# Replacements in an antibody Fv against a DUF4160 protein

Our target was a bacterial DUF4160 domain-containing protein.

Target sequence: MPTVLRVGRFRFYFFSNERQEPPHIHVKAAEDQAKFWLDPLVLAANYGFAARELNEIEQIIVEHQTELLEAWHDYFSQT

Starting Fv, numbered sequentially along each chain: VH: QVQLVQSGAEVKKPGSSVKVSCKASGYTFTDGLISWVRQAPGQGLEYLGYINPDEGATNYNEKFKGRVTITADKSTSTAYMELSSLRSEDTAVYYCARVPVYYLPPDNEYVWGQGTMVTVSS VL: DVVMTQSPLSLPVTLGQPASISCRSSQSLVTLGSNQRLNWFQQRPGQSPRRLIYKASNRASGVPDRFSGSGSGTDFTLKISRVEAEDVGVYYCMQDYSKPYTFGQGTKLEIK

Folding the sequences together gives this model.
Amino acid sequence: MPTVLRVGRFRFYFFSNERQEPPHIHVKAAEDQAKFWLDPLVLAANYGFAARELNEIEQIIVEHQTELLEAWHDYFSQT
Amino acid sequence: QVQLVQSGAEVKKPGSSVKVSCKASGYTFTDGLISWVRQAPGQGLEYLGYINPDEGATNYNEKFKGRVTITADKSTSTAYMELSSLRSEDTAVYYCARVPVYYLPPDNEYVWGQGTMVTVSS
Amino acid sequence: DVVMTQSPLSLPVTLGQPASISCRSSQSLVTLGSNQRLNWFQQRPGQSPRRLIYKASNRASGVPDRFSGSGSGTDFTLKISRVEAEDVGVYYCMQDYSKPYTFGQGTKLEIK
Repeated sequence: MPTVLRVGRFRFYFFSNERQEPPHIHVKAAEDQAKFWLDPLVLAANYGFAARELNEIEQIIVEHQTELLEAWHDYFSQT
Repeated sequence: QVQLVQSGAEVKKPGSSVKVSCKASGYTFTDGLISWVRQAPGQGLEYLGYINPDEGATNYNEKFKGRVTITADKSTSTAYMELSSLRSEDTAVYYCARVPVYYLPPDNEYVWGQGTMVTVSS
Repeated sequence: DVVMTQSPLSLPVTLGQPASISCRSSQSLVTLGSNQRLNWFQQRPGQSPRRLIYKASNRASGVPDRFSGSGSGTDFTLKISRVEAEDVGVYYCMQDYSKPYTFGQGTKLEIK
């Protein structure tokens, strides 16, 4: 599960076997994880983050959204 | 239908431990968190922590860190909460609850178990 | 920790009359998208709690429309438009904005 971006305690990554899904990003910090769709940005699932933390995560994703989308397409277009 | 069934009432002495079980049914066990909350007699609700049963990852209220341990067994769809070094002020009803994880499509099944009375008496 | 303060703590109500319960948080519960991270739970005598309201104003499935939630930021209200006998119990607000999640002290609703 390659790390795409790390900001503070948040690690953003892809699962290598999810090329068939729309562009998305997983985020992990300590015991918590979540999944966001990237286009448009929508929370898909939350496994333990408080809403305040999700707010921080969303701000980070917005700030890096183009970079994350490019990373998604680069990672999964290697066919 | 989502249902959480907890183990029966327990009477314990100070300094001992208690382990309460919470058996889940009506959904895929890894598609929700299990949280634990307690209620002392005549008092309000107090959050203890949760487990993500898929990875076994836990988060604890710092007030109870070191005394509370939350675990899950995927093969039996059962979560457990163990509280150690029991004191009289730990006398309470202990509840498990399912916390939904999906937002698209939304999952609105936030369901509580029936509660387990734990009495700590010297 | 976010402190949740309810008032009143005891609420005697005549059947068929409205009831209103206040909950204040020690910090704002607003997230992006104007979501208010405030829940209301009902605990009938001898029963486990059930969720009535989430995100300050959304009724949970199966909750009668006489229950409504409102408020924003730090000030929240649960209203019952016409109290029925089955509404007897203790009502709790809970924030899920910041860990640890915390509850108000509870408001005991009784028929007088």

Every structure and change in binding here came from a predictive model, with nothing measured at the bench.

## 1. Heavy Asn52Leu/Tyr102Met

Our first mutant, heavy Asn52Leu/Tyr102Met, was a poorer predicted binder than the start, which remained the working design. Heavy Asn52 had only grazed the target, whereas heavy Tyr102 had rested on target Ala45 and hydrogen-bonded to target Tyr47. The mutant could not be placed reliably, so the cause stayed open.

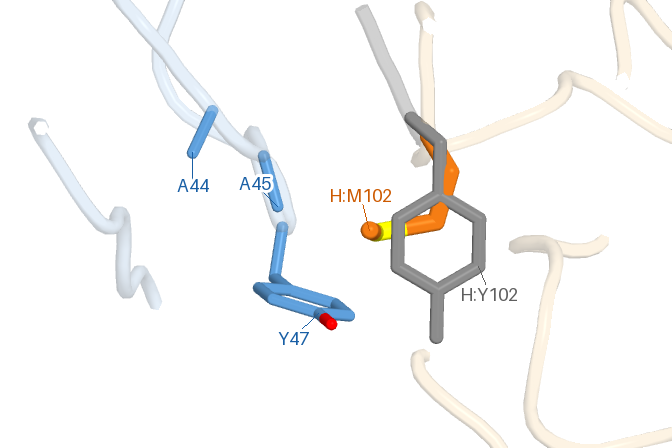
Heavy Tyr102Met near target Ala44, Ala45 and Tyr47, with the old side chain gray, the new orange and the target blue. Each close-up shows one of several predicted models, with close polar atoms joined by dashes; the discussion ignores those that don't recur across predictions.

## 2. Heavy Val101Tyr/light Tyr101Pro

Heavy Val101Tyr/light Tyr101Pro was far less likely to bind, by the model. The valine had paired backbones with target Asn46 and leaned on target Tyr47, while the light tyrosine had covered target Ala50. No dependable complex emerged, but crowding by the new ring or loop distortion by proline seemed plausible.

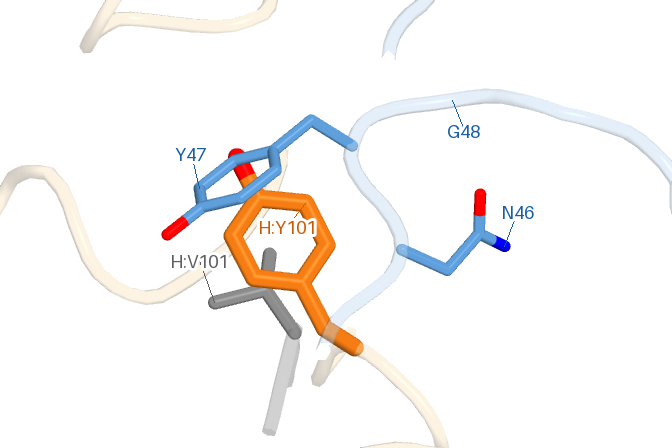
Heavy Val101Tyr, overlaid on the earlier pose, near target Asn46, Tyr47 and Gly48.

## 3. Heavy Tyr102Asn/light Ser98Asp

Next came heavy Tyr102Asn/light Ser98Asp, which was expected to enhance affinity and became the working design. Where serine had hardly reached target Arg52, aspartate formed a salt bridge. Asparagine gave up the hydrogen bond to target Tyr47, and heavy Tyr103 lost its backbone bond to target Ala44. The charge pairing probably outweighed those losses, though the replacements arrived together.

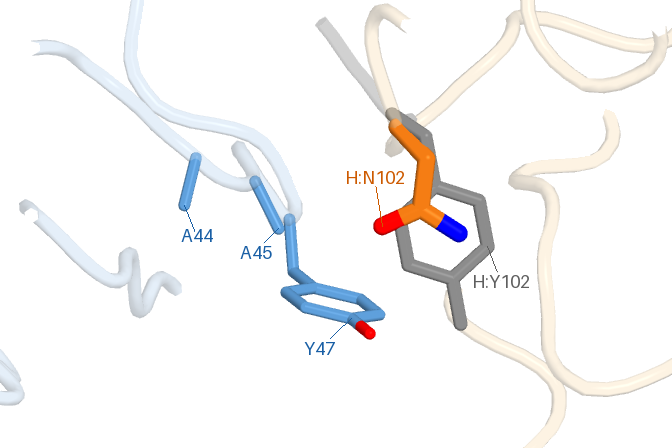
Heavy Tyr102Asn beside target Ala44, Ala45 and Tyr47.

## 4. Heavy Asn102Tyr/light Thr31Phe

Heavy Asn102Tyr/light Thr31Phe left predicted affinity about level and was not kept. Tyrosine regained its contacts, heavy Tyr103 and Leu104 paired backbones with target Ala44, and phenylalanine reached target Leu43 and Leu54. But light Asp96 lost its backbone bond to target Ala51, and light Tyr101 eased off target Ala50, perhaps cancelling the gains.

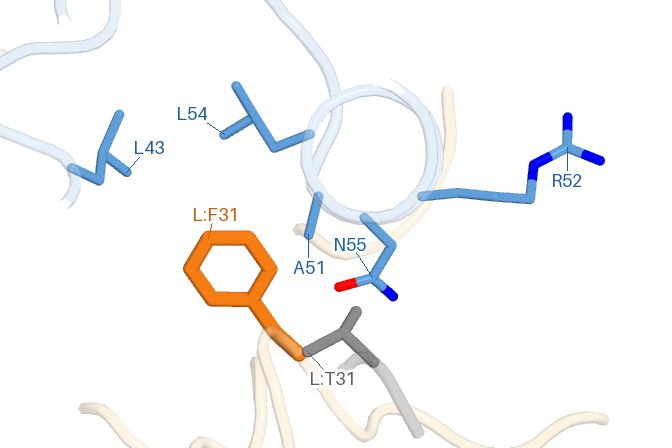
Light Thr31Phe among target Leu43, Ala51, Leu54 and Asn55.

## 5. Light Thr31Phe

What about light Thr31Phe alone? It was predicted to bind more weakly than the working design. Threonine had sat against target Ala51 and Asn55, and the model could not settle the mutant's position. Comparison with mutant 4 suggested that heavy Tyr102 helped when this larger ring was present.

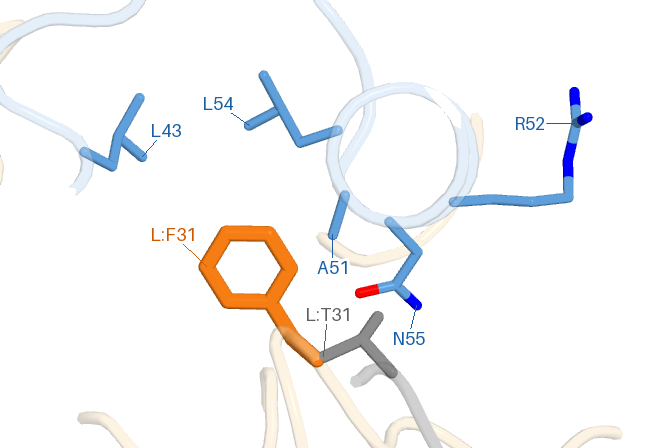
Light Thr31Phe with target Leu43, Ala51, Arg52, Leu54 and Asn55.

## 6. Light Asp96Gly

Light Asp96Gly gave a better predicted binder and was carried forward. The backbone bond to target Ala51 survived, and light Leu32 picked up a contact with target Gln59. Since this position worked through its backbone, shedding a charged side chain may have let the loop settle more comfortably.

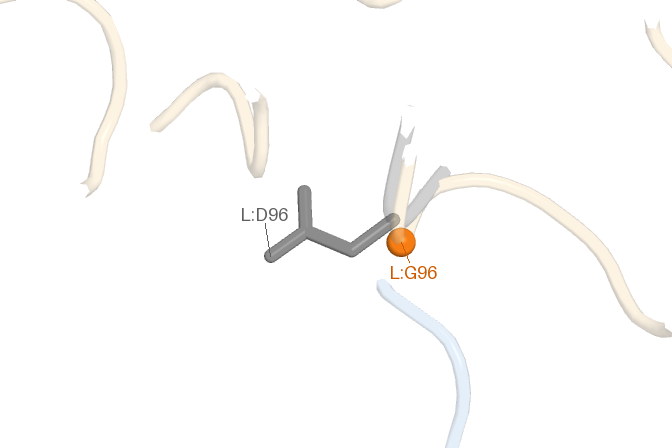
Light Asp96Gly, with no target residue near enough to draw.

## 7. Light Thr31Phe

On this new background, light Thr31Phe made little difference to predicted binding and was set aside. Position 31 traded target Asn55 for Leu54, light Leu32 moved from target Gln59 to Leu43 and Leu54, and the light Val30 backbone bonded to target Asn55. So extra hydrophobic contact did not guarantee a gain.

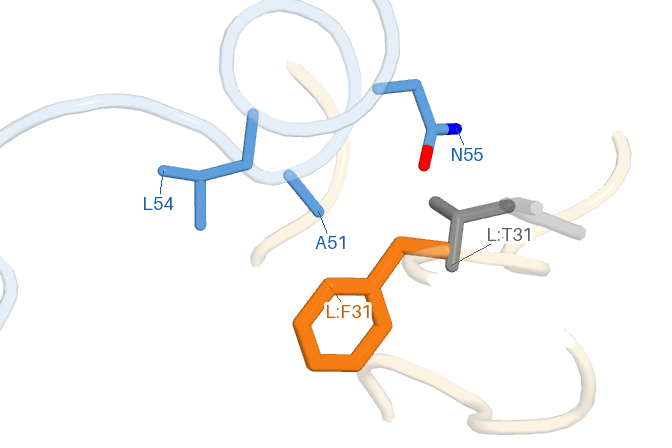
Light Thr31Phe beside target Ala51, Leu54 and Asn55.

## 8. Heavy Leu33Gln

Heavy Leu33Gln was expected to reduce affinity sharply. Both side chains lay against target Tyr47; elsewhere, heavy Asn52 gained a hydrogen bond to the target Glu31 backbone and light Leu32 left target Gln59. Those changes hardly explained the drop. A likely cost was burying a polar amide where leucine had met an aromatic ring.

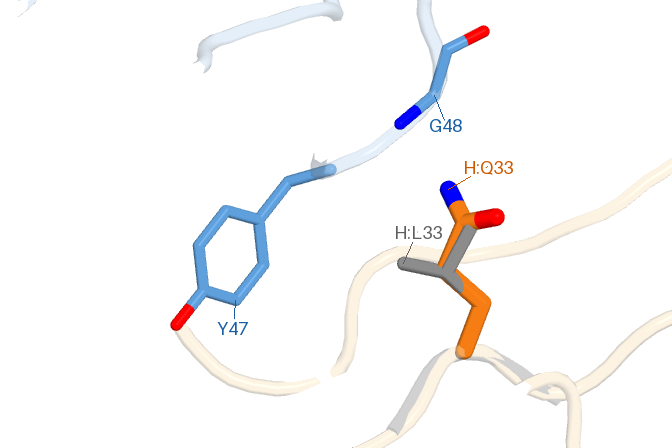
Heavy Leu33Gln next to target Tyr47 and Gly48.

## 9. Heavy Tyr50Glu/light Leu32Ile

The model made heavy Tyr50Glu/light Leu32Ile less likely to bind. Tyrosine had hydrogen-bonded to target Asp32 and the target Gly48 backbone. Glutamate lost both bonds, and its negative charge may have repelled that aspartate. Isoleucine kept leucine's contacts, although its light-chain neighbors rearranged around target Asn55, so neither replacement could be cleared.

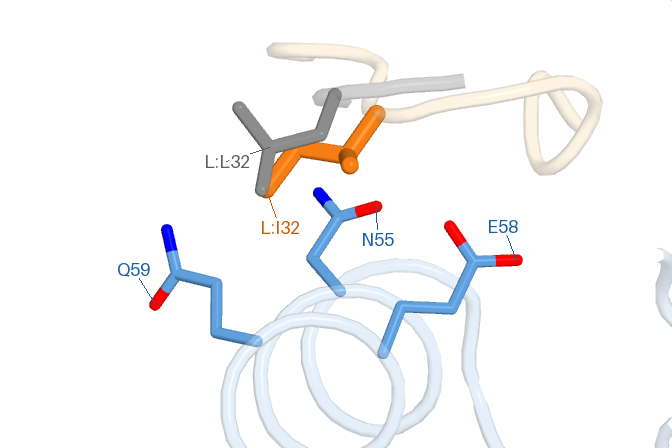
Light Leu32Ile with target Asn55, Glu58 and Gln59.

## 10. Heavy Tyr103Ile/light Tyr97Phe

Heavy Tyr103Ile/light Tyr97Phe was a much poorer predicted binder. Isoleucine still touched target Leu43 but lacked tyrosine's hydrogen bond to target Asn46. Phenylalanine preserved the contacts with target Ala51 and Arg52, while light Thr31 slipped off target Asn55. That pointed toward the heavy replacement without isolating it.

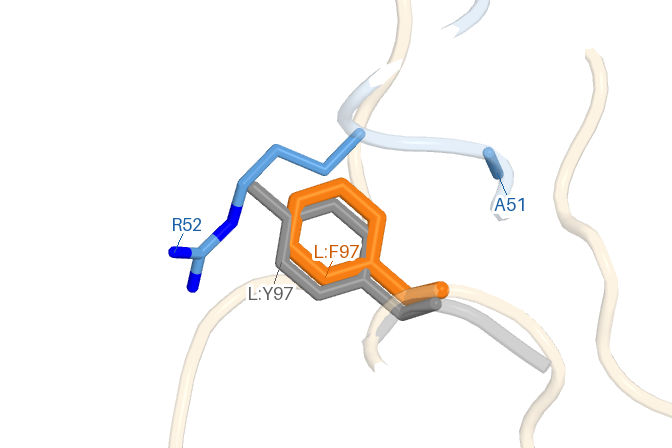
Light Tyr97Phe against target Ala51 and Arg52.

## 11. Heavy Asn102Tyr/light Thr31Phe

Heavy Asn102Tyr/light Thr31Phe came round again, was predicted to bind more tightly, and became the working design. Tyrosine recovered target Ala45 and Tyr47, and phenylalanine met target Ala51 and Leu54. Backbone bonds formed from heavy Leu104 to target Ala44 and from light Val30 to target Asn55.

Why the difference from mutant 4? Only light Gly96 separated the two, and this time its bond to target Ala51 held. Glycine's flexibility may have let both chains engage at once.

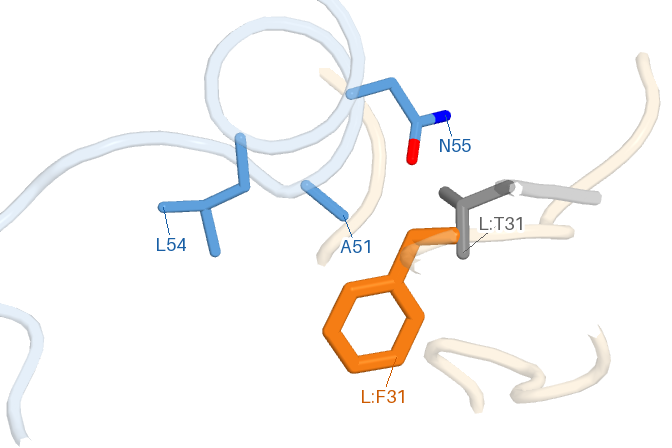
Light Thr31Phe near target Ala51, Leu54 and Asn55.

## 12. Heavy Val101Tyr/light Asp98Ser

With heavy Val101Tyr/light Asp98Ser, expected affinity fell steeply. Valine had fitted against target Asn46 and Tyr47, and serine could not supply aspartate's salt bridge to target Arg52. The new complex was too uncertain to interpret. Both mutants with tyrosine at heavy 101 fared badly, though neither tested it alone.

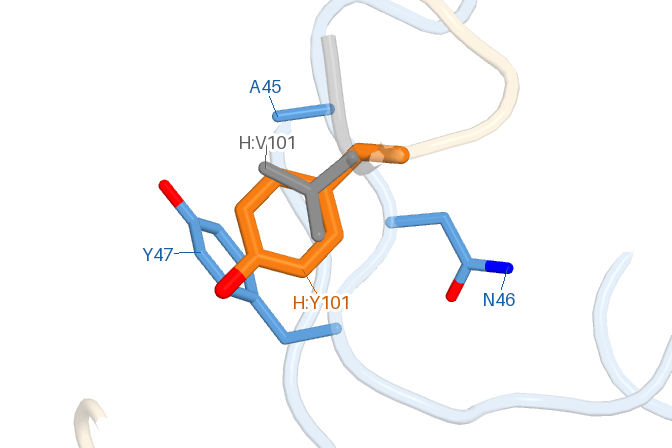
Heavy Val101Tyr, overlaid on the earlier pose, beside target Ala45, Asn46 and Tyr47.

## 13. Heavy Leu104Gly/light Phe31His

Heavy Leu104Gly/light Phe31His was predicted to bind far more weakly. Glycine lost leucine's hold on target Val42 and Ala44, and the more polar histidine left target Ala51 and Leu54. The binder shifted, and light Val30 and Leu32 lost their backbone bonds to target Asn55. Removing hydrophobic support from both chains probably unseated it.

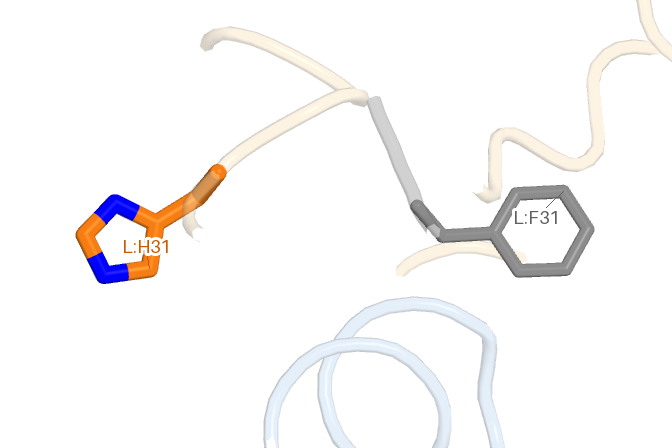
Light Phe31His, with the old binder overlaid on the new pose and no target residue close enough to draw.

## 14. Light Tyr101Ser

Light Tyr101Ser was expected to reduce affinity. The tyrosine had only skimmed target Gly48, Phe49 and Ala50, and serine made no lasting contact. Light Lys99 gained a salt bridge to target Glu31, but light Asp98 lost its packing against target Arg52. The ring may have been bracing its own loop.

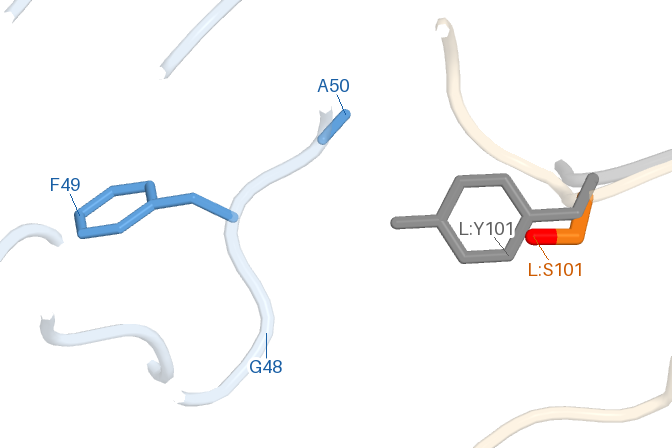
Light Tyr101Ser near target Gly48, Phe49 and Ala50.

## 15. Light Arg37Ala

Light Arg37Ala was more likely to bind, by the model, and joined the working design. Arginine had pressed against target Ala51, which alanine scarcely reached. No new contact explained the gain; perhaps a long, charged side chain had been awkward beside that small nonpolar residue.

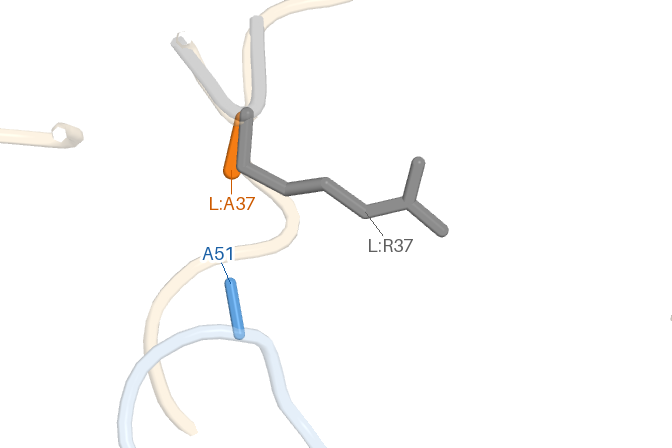
Light Arg37Ala beside target Ala51.

## 16. Heavy Asn59Val/light Leu32Trp

Heavy Asn59Val/light Leu32Trp was a poorer predicted binder. Valine stayed against target Glu31 but lost asparagine's hydrogen bond. Tryptophan reached target Phe36 and Leu41 while giving up leucine's contacts with target Leu43 and Leu54. Either change could have carried the cost.

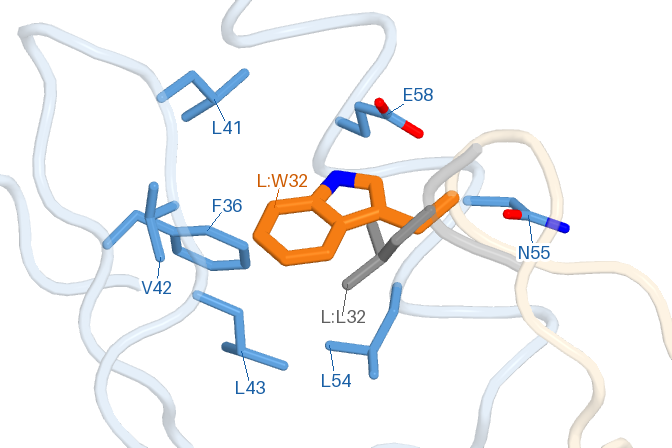
Light Leu32Trp among target Phe36, Leu41, Leu43, Leu54, Asn55 and Glu58.

## What the predictions favored

The best design was mutant 15, a far better predicted binder than the start. It carried light Thr31Phe/Arg37Ala/Asp96Gly/Ser98Asp with the original heavy chain, and its interface was modelled with confidence.

Final sequence: VH: QVQLVQSGAEVKKPGSSVKVSCKASGYTFTDGLISWVRQAPGQGLEYLGYINPDEGATNYNEKFKGRVTITADKSTSTAYMELSSLRSEDTAVYYCARVPVYYLPPDNEYVWGQGTMVTVSS VL: DVVMTQSPLSLPVTLGQPASISCRSSQSLVFLGSNQALNWFQQRPGQSPRRLIYKASNRASGVPDRFSGSGSGTDFTLKISRVEAEDVGVYYCMQGYDKPYTFGQGTKLEIK

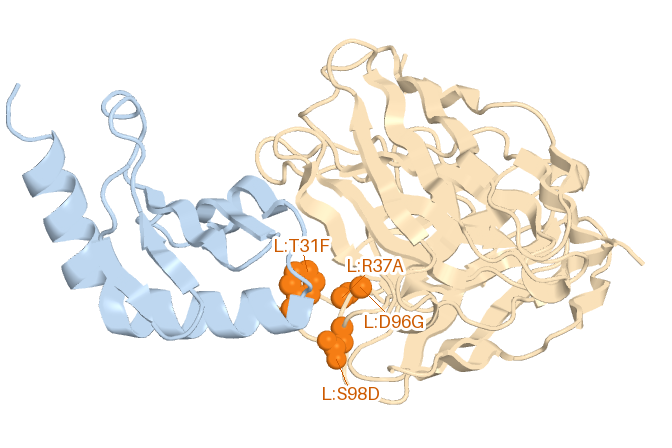
The final complex, target pale blue and binder pale orange, with side chains that differ from the start as orange spheres.

So what did this target want? Along its strand from Val42 to Tyr47, the predictions favored backbone pairing and hydrophobic or aromatic cover from heavy Val101, Tyr102, Tyr103 and Leu104, with nonpolar heavy Leu33 against target Tyr47. On its helix, they favored light Phe31 and Leu32, with the phenylalanine best accompanied by heavy Tyr102 and light Gly96. Small residues suited light 37 and 96, and light Tyr97 bonded to the target backbone.

The target's charges called for matching partners: light Asp98 for target Arg52, light Lys99 for target Asp32 and Glu53, and heavy Glu55 for target Lys28, though the last two pairings were never varied. Heavy Tyr50 and Asn59 added hydrogen bonds to target Asp32 and Glu31.

The predictions argued most directly against glutamine at heavy 33 and serine at light 101. Less certainly, from paired replacements, they discouraged bulk at heavy 101 or light 32, an acid at heavy 50, and stripping away the hydrophobic side chains at heavy 104 and light 31.